# Substitutions in a minibinder against a PqqD family protein

The starting design was a 72-residue minibinder set against an HPr-rel-A system PqqD family protein from Actinomycetes.

Target sequence: MALRFATDVSTASTDYGTVLLDQRSGQYWELNPTATLIIEALLAGQDEAAATDAVVAEFDIDRERAQNDVTQLVAELRASGLAA

Starting design: MSEELKEEALRLAKKIMEKAERDGYTYVLVPSYYEEEEPYEYEGGVAKVPLTEERKEQILEALYKIILKRLQ

The binder's first strand paired with the target, its Tyr27 and Leu29 forming backbone hydrogen bonds to target Glu30 and Asn32. Its second helix covered a hydrophobic patch formed by target Val19, Leu21 and Tyr28. All structures and effects on binding described here were computed, not measured in a laboratory.

## Ile59Val/Leu63Val

Ile59Val/Leu63Val was predicted to be neutral relative to the starting design. In the binder's second helix, Val59 still met target Val19, Tyr28 and Glu30, whereas Val63 only grazed the hydrophobic patch. This face apparently tolerated some trimming.

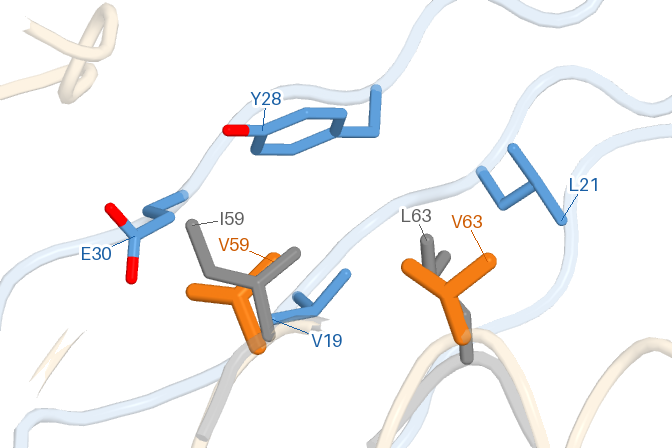
Ile59Val/Leu63Val near target Val19, Leu21, Tyr28 and Glu30, with old side chains gray, new ones orange and target residues blue. The close-ups each come from a single predicted structure, whose polar contacts are dashed; the text goes by what most predictions agree on, which may be fewer bonds.

## Tyr27Lys/Leu29Ile

Expected affinity changed little with Tyr27Lys/Leu29Ile. Lys27 gave up the tyrosine's contact with target Trp29, but Ile29 still lay against target Trp29, Leu31 and Leu73. The strand's backbone hydrogen bonds survived, which may explain the tolerance.

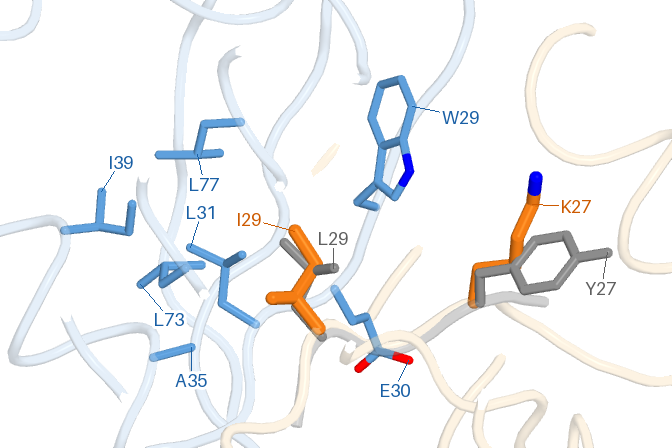
Tyr27Lys/Leu29Ile beside target Trp29, Glu30, Leu31 and Leu73.

## Leu29Glu/Ala62Ser

Leu29Glu/Ala62Ser was predicted to destabilize the complex severely. Binder Glu29 lost both the leucine's packing and its backbone hydrogen bonds, while Ser62 stayed against target Val19. The cost of burying a charge among hydrophobic residues was the likelier cause, although the substitutions were not separated.

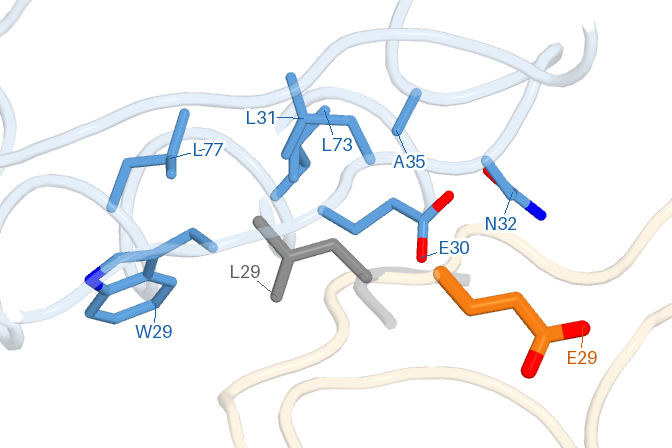
Leu29Glu with target Trp29, Leu31, Asn32 and Leu73.

## Glu37Pro

The prediction for Glu37Pro was neutral. Neither residue held a lasting contact with the target from this binder loop in this comparison.

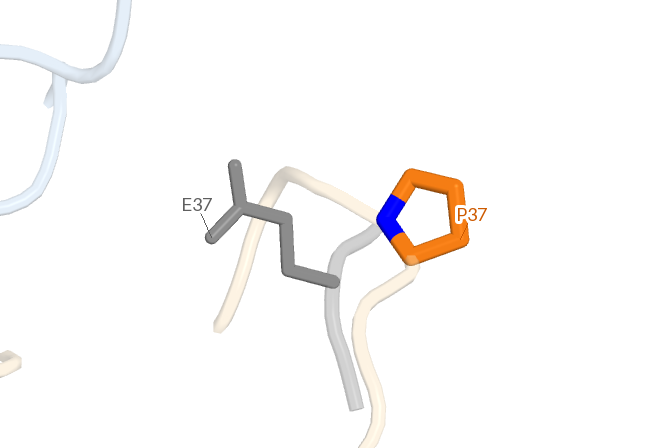
Glu37Pro, with the old binder overlaid on the new pose and no target residue near enough to draw.

## Tyr33Asn/Ile59Asn

Tyr33Asn/Ile59Asn was expected to leave affinity about the same. Binder loop position 33 lost only a glancing contact with target Arg65. Asn59 remained against target Val19 and hydrogen-bonded to target Tyr16, Tyr28 and Glu30, polar partners that perhaps offset the loss of a hydrophobic side chain.

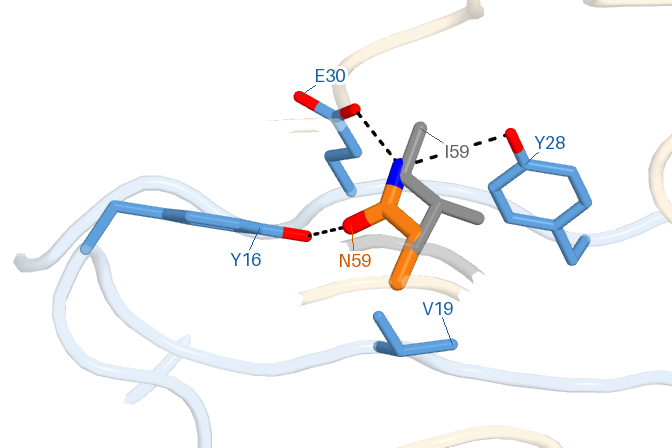
Ile59Asn among target Tyr16, Val19, Tyr28 and Glu30.

## Tyr27Lys/Gly45Thr

Tyr27Lys/Gly45Thr was predicted to stabilize the complex, and this variant became the best design so far. Lys27 retained the contact with target Trp29 and the backbone bond to target Glu30. In a binder loop, Thr45 rested against target Gln72, which glycine had scarcely reached. That added surface may have helped, but contacts also appeared elsewhere, including binder Ala20 against target Tyr28.

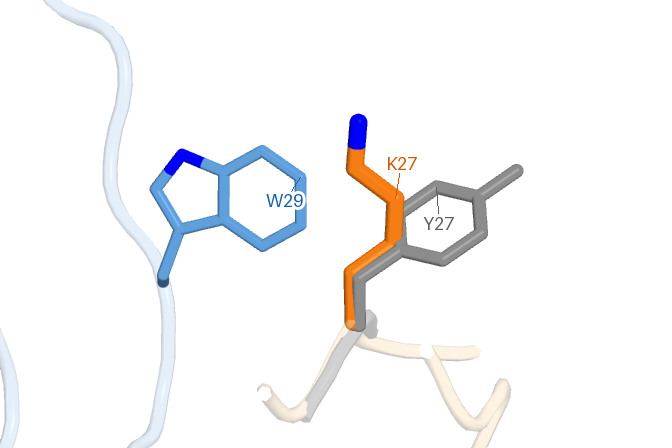
Tyr27Lys next to target Trp29.

## Met1Pro/Gln58Phe

Met1Pro/Gln58Phe was expected to enhance affinity, and both substitutions were carried forward. The binder's first residue had no persistent target contact either way. In the second helix, Phe58 exchanged glutamine's hydrogen bonds to target Asp15 for packing against target Tyr16, Gly17 and Glu30. A ring covering that surface plausibly offered more than polar bonds competing with water, though it was not tested alone.

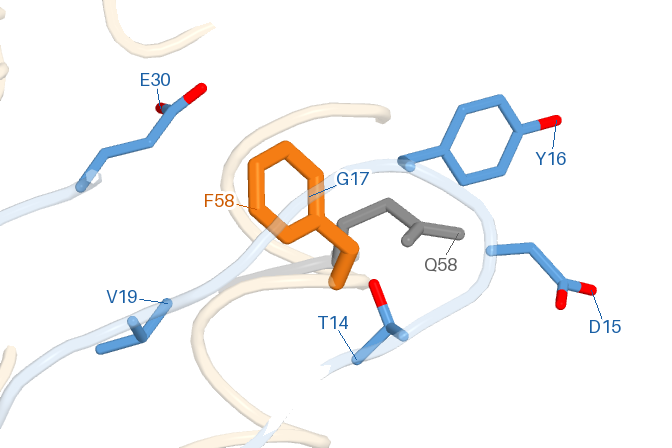
Gln58Phe beside target Asp15, Tyr16, Gly17 and Glu30.

## Leu29Ile/Glu54Asp

Against the updated design, Leu29Ile/Glu54Asp was predicted to be neutral. Ile29 preserved the strand pairing and stayed in hydrophobic company, touching target Ala35 in place of Leu73. Neither acid at binder position 54 engaged the target consistently.

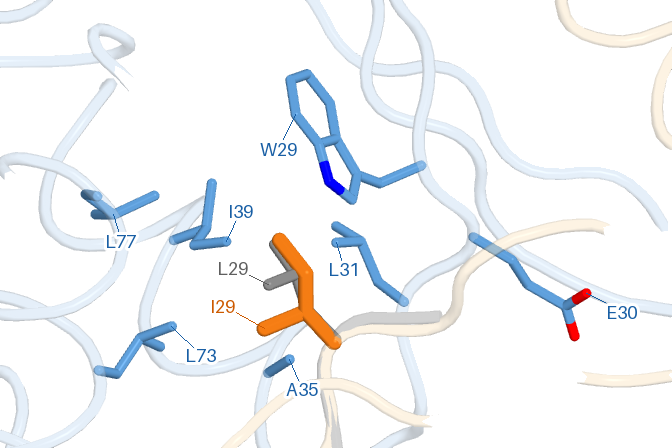
Leu29Ile with target Trp29, Leu31, Ala35 and Leu73.

## Leu29Gln/Ile66Tyr

Leu29Gln/Ile66Tyr was expected to reduce affinity sharply. Gln29 kept the leucine's contacts, and Tyr66 in the second helix added hydrogen bonds to target Asp8 and Ser10, so local contacts did not readily explain the drop. Burying a polar amide may have been costly, or the bulky tyrosine may have shifted the binder, whose Ala20 and Thr26 lost their packing against target Tyr28.

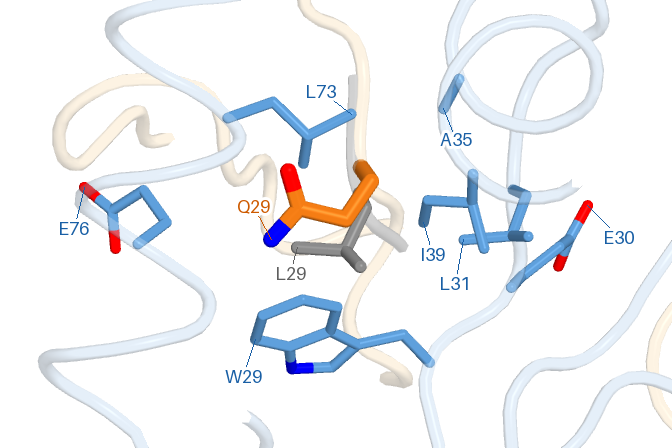
Leu29Gln amid target Trp29, Leu31, Ala35 and Leu73.

## Lys65Met/Arg70Lys

Predicted stability held steady with Lys65Met/Arg70Lys. Late in the second helix, Met65 lost a hydrogen bond to the backbone of target Ser13 but still touched target Ala12. Lys70 conserved the positive charge and the salt bridge to target Asp8.

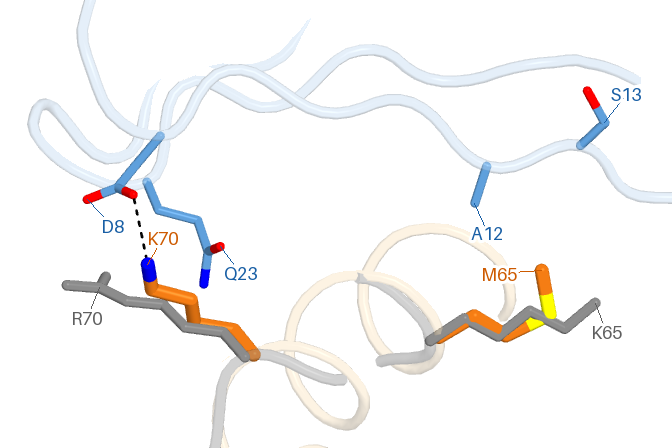
Lys65Met/Arg70Lys near target Asp8, Ala12, Ser13 and Gln23.

## Thr26Val

Thr26Val was predicted to be neutral. Replacing a hydroxyl with a methyl in the first strand removed a hydrogen bond to target Tyr28 but preserved packing there, suggesting that this bond was dispensable.

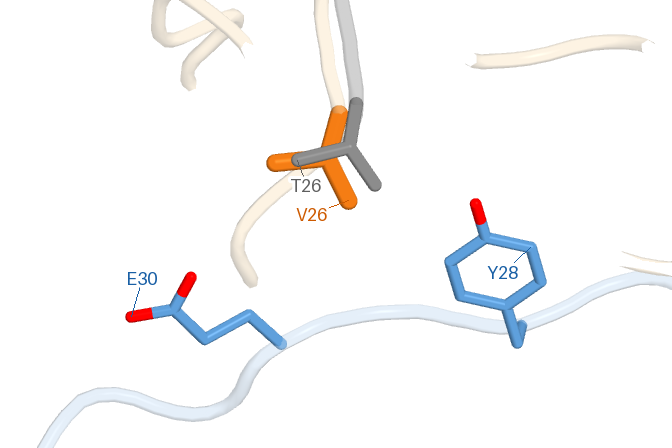
Thr26Val beside target Tyr28 and Glu30.

## Ala20Ser

Ala20Ser was predicted to be beneficial and joined the best design so far. Alanine in the binder's first helix already touched target Tyr28; serine kept that contact and added a hydrogen bond. The gain belonged to this lone substitution, probably because it supplied a polar partner with little extra bulk.

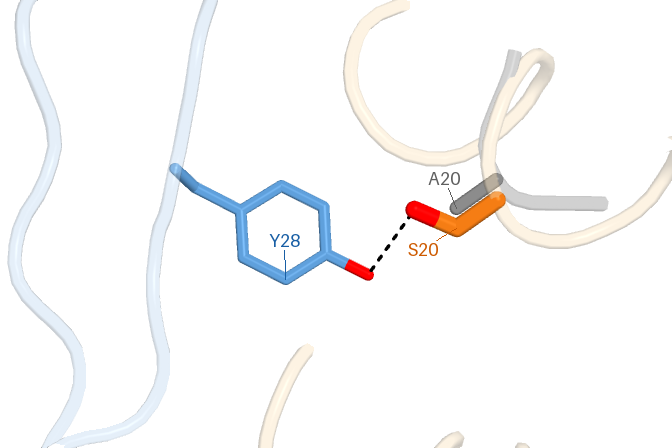
Ala20Ser next to target Tyr28.

## Lys27Pro/Phe58Lys

Reduced affinity was expected for Lys27Pro/Phe58Lys. Phe58 had by now spanned target Thr14, Tyr16, Gly17, Val19 and Glu30, of which lysine reached only Tyr16. Pro27 kept a backbone bond to target Glu30, but proline generally suits strands poorly, so either change could have contributed.

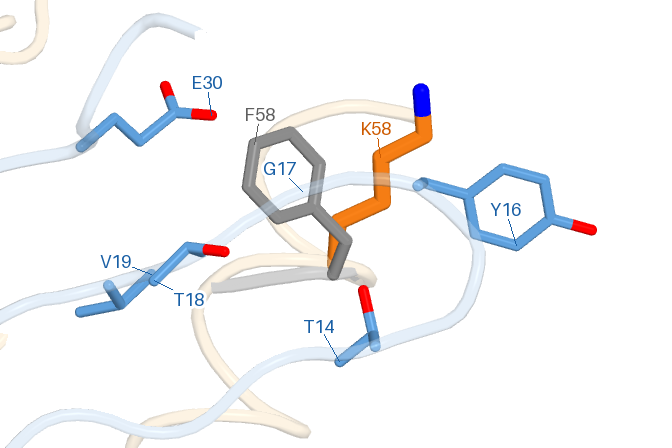
Phe58Lys with target Thr14, Tyr16, Gly17, Val19 and Glu30.

## Val30Ile/Tyr42Arg

Val30Ile/Tyr42Arg made little difference to predicted stability. Both lay in binder loops: Ile30 touched target Asn32 as valine had, and position 42 formed no sustained target contact before or after.

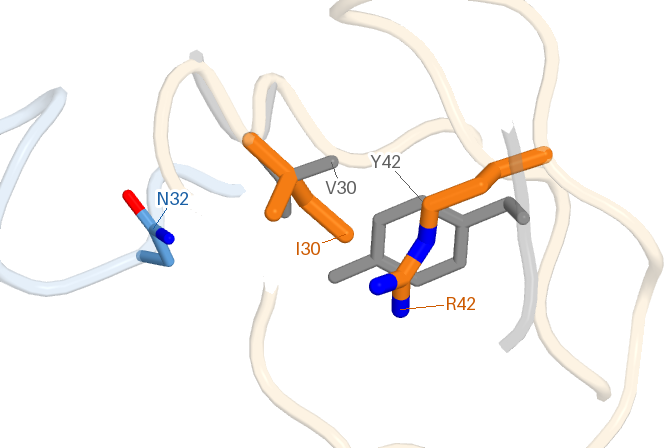
Val30Ile/Tyr42Arg, shown with target Asn32.

## Tyr34Glu/Phe58Gln

Tyr34Glu/Phe58Gln was predicted to be deleterious. From its binder loop, Tyr34 had lain against target Thr34, Val55, Phe59, Ile61 and Arg65 and hydrogen-bonded to target Asp69; glutamate kept none of this. Gln58 regained its bonds to target Asp15 but left target Gly17, Val19 and Glu30. Lost aromatic packing at either site could account for the result.

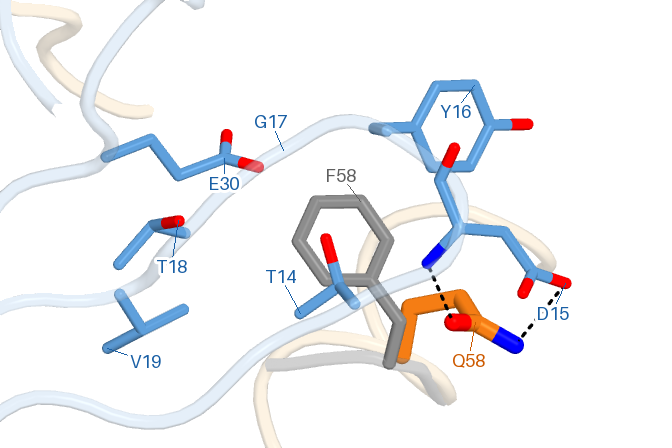
Phe58Gln near target Thr14, Asp15, Tyr16 and Glu30.

## Ser20Phe/Ala62Trp

A large destabilization was predicted for Ser20Phe/Ala62Trp. Phe20 lost serine's hydrogen bond to target Tyr28. In the second helix, Ala62 had fitted against target Ala12 and Val19, whereas tryptophan also reached target Ser10, Thr11, Leu20, Leu21 and Tyr28. Meanwhile binder Ile16 lost contact with target Leu21 and Tyr28, suggesting that one or both large rings disturbed a close fit.

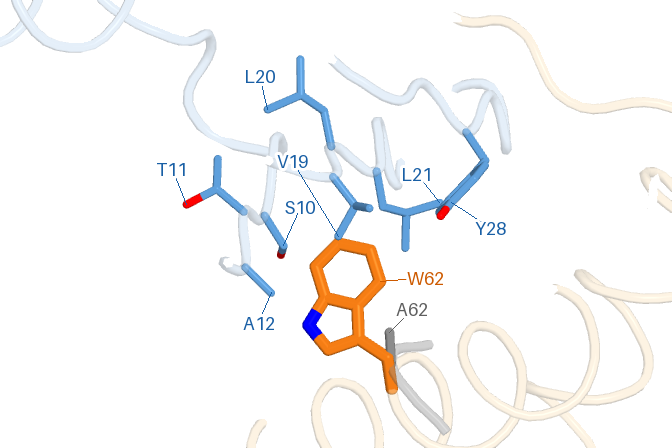
Ala62Trp near target Ala12, Val19, Leu21 and Tyr28, with the old binder overlaid on the new pose.

## The final design and what the target wants

The best design overall was the Ala20Ser variant, carrying Met1Pro/Ala20Ser/Tyr27Lys/Gly45Thr/Gln58Phe. Its complex was predicted to be far more stable than the starting one, with a confidently modelled interface.

Final design: PSEELKEEALRLAKKIMEKSERDGYTKVLVPSYYEEEEPYEYEGTVAKVPLTEERKEFILEALYKIILKRLQ

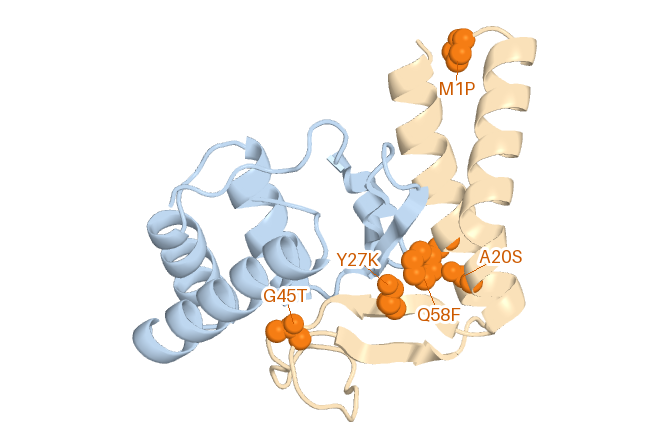
The final complex, with the target pale blue, the binder pale orange and side chains that differ from the start as orange spheres.

The predictions favored a binder strand paired with target Glu30 and Asn32, with leucine or isoleucine at binder position 29, and a largely hydrophobic helix face over target Val19, Leu21 and Tyr28. Around this core, they favored serine at binder position 20 to bond with target Tyr28. On the less direct evidence of paired substitutions, they also favored aromatic rings at binder positions 34 and 58, threonine at 45 and a small residue at 62.

The binder changes to avoid, each seen only alongside another, were a polar or charged residue at 29, large rings at 20, 62 or 66, proline at 27, and loss of the rings at 34 or 58.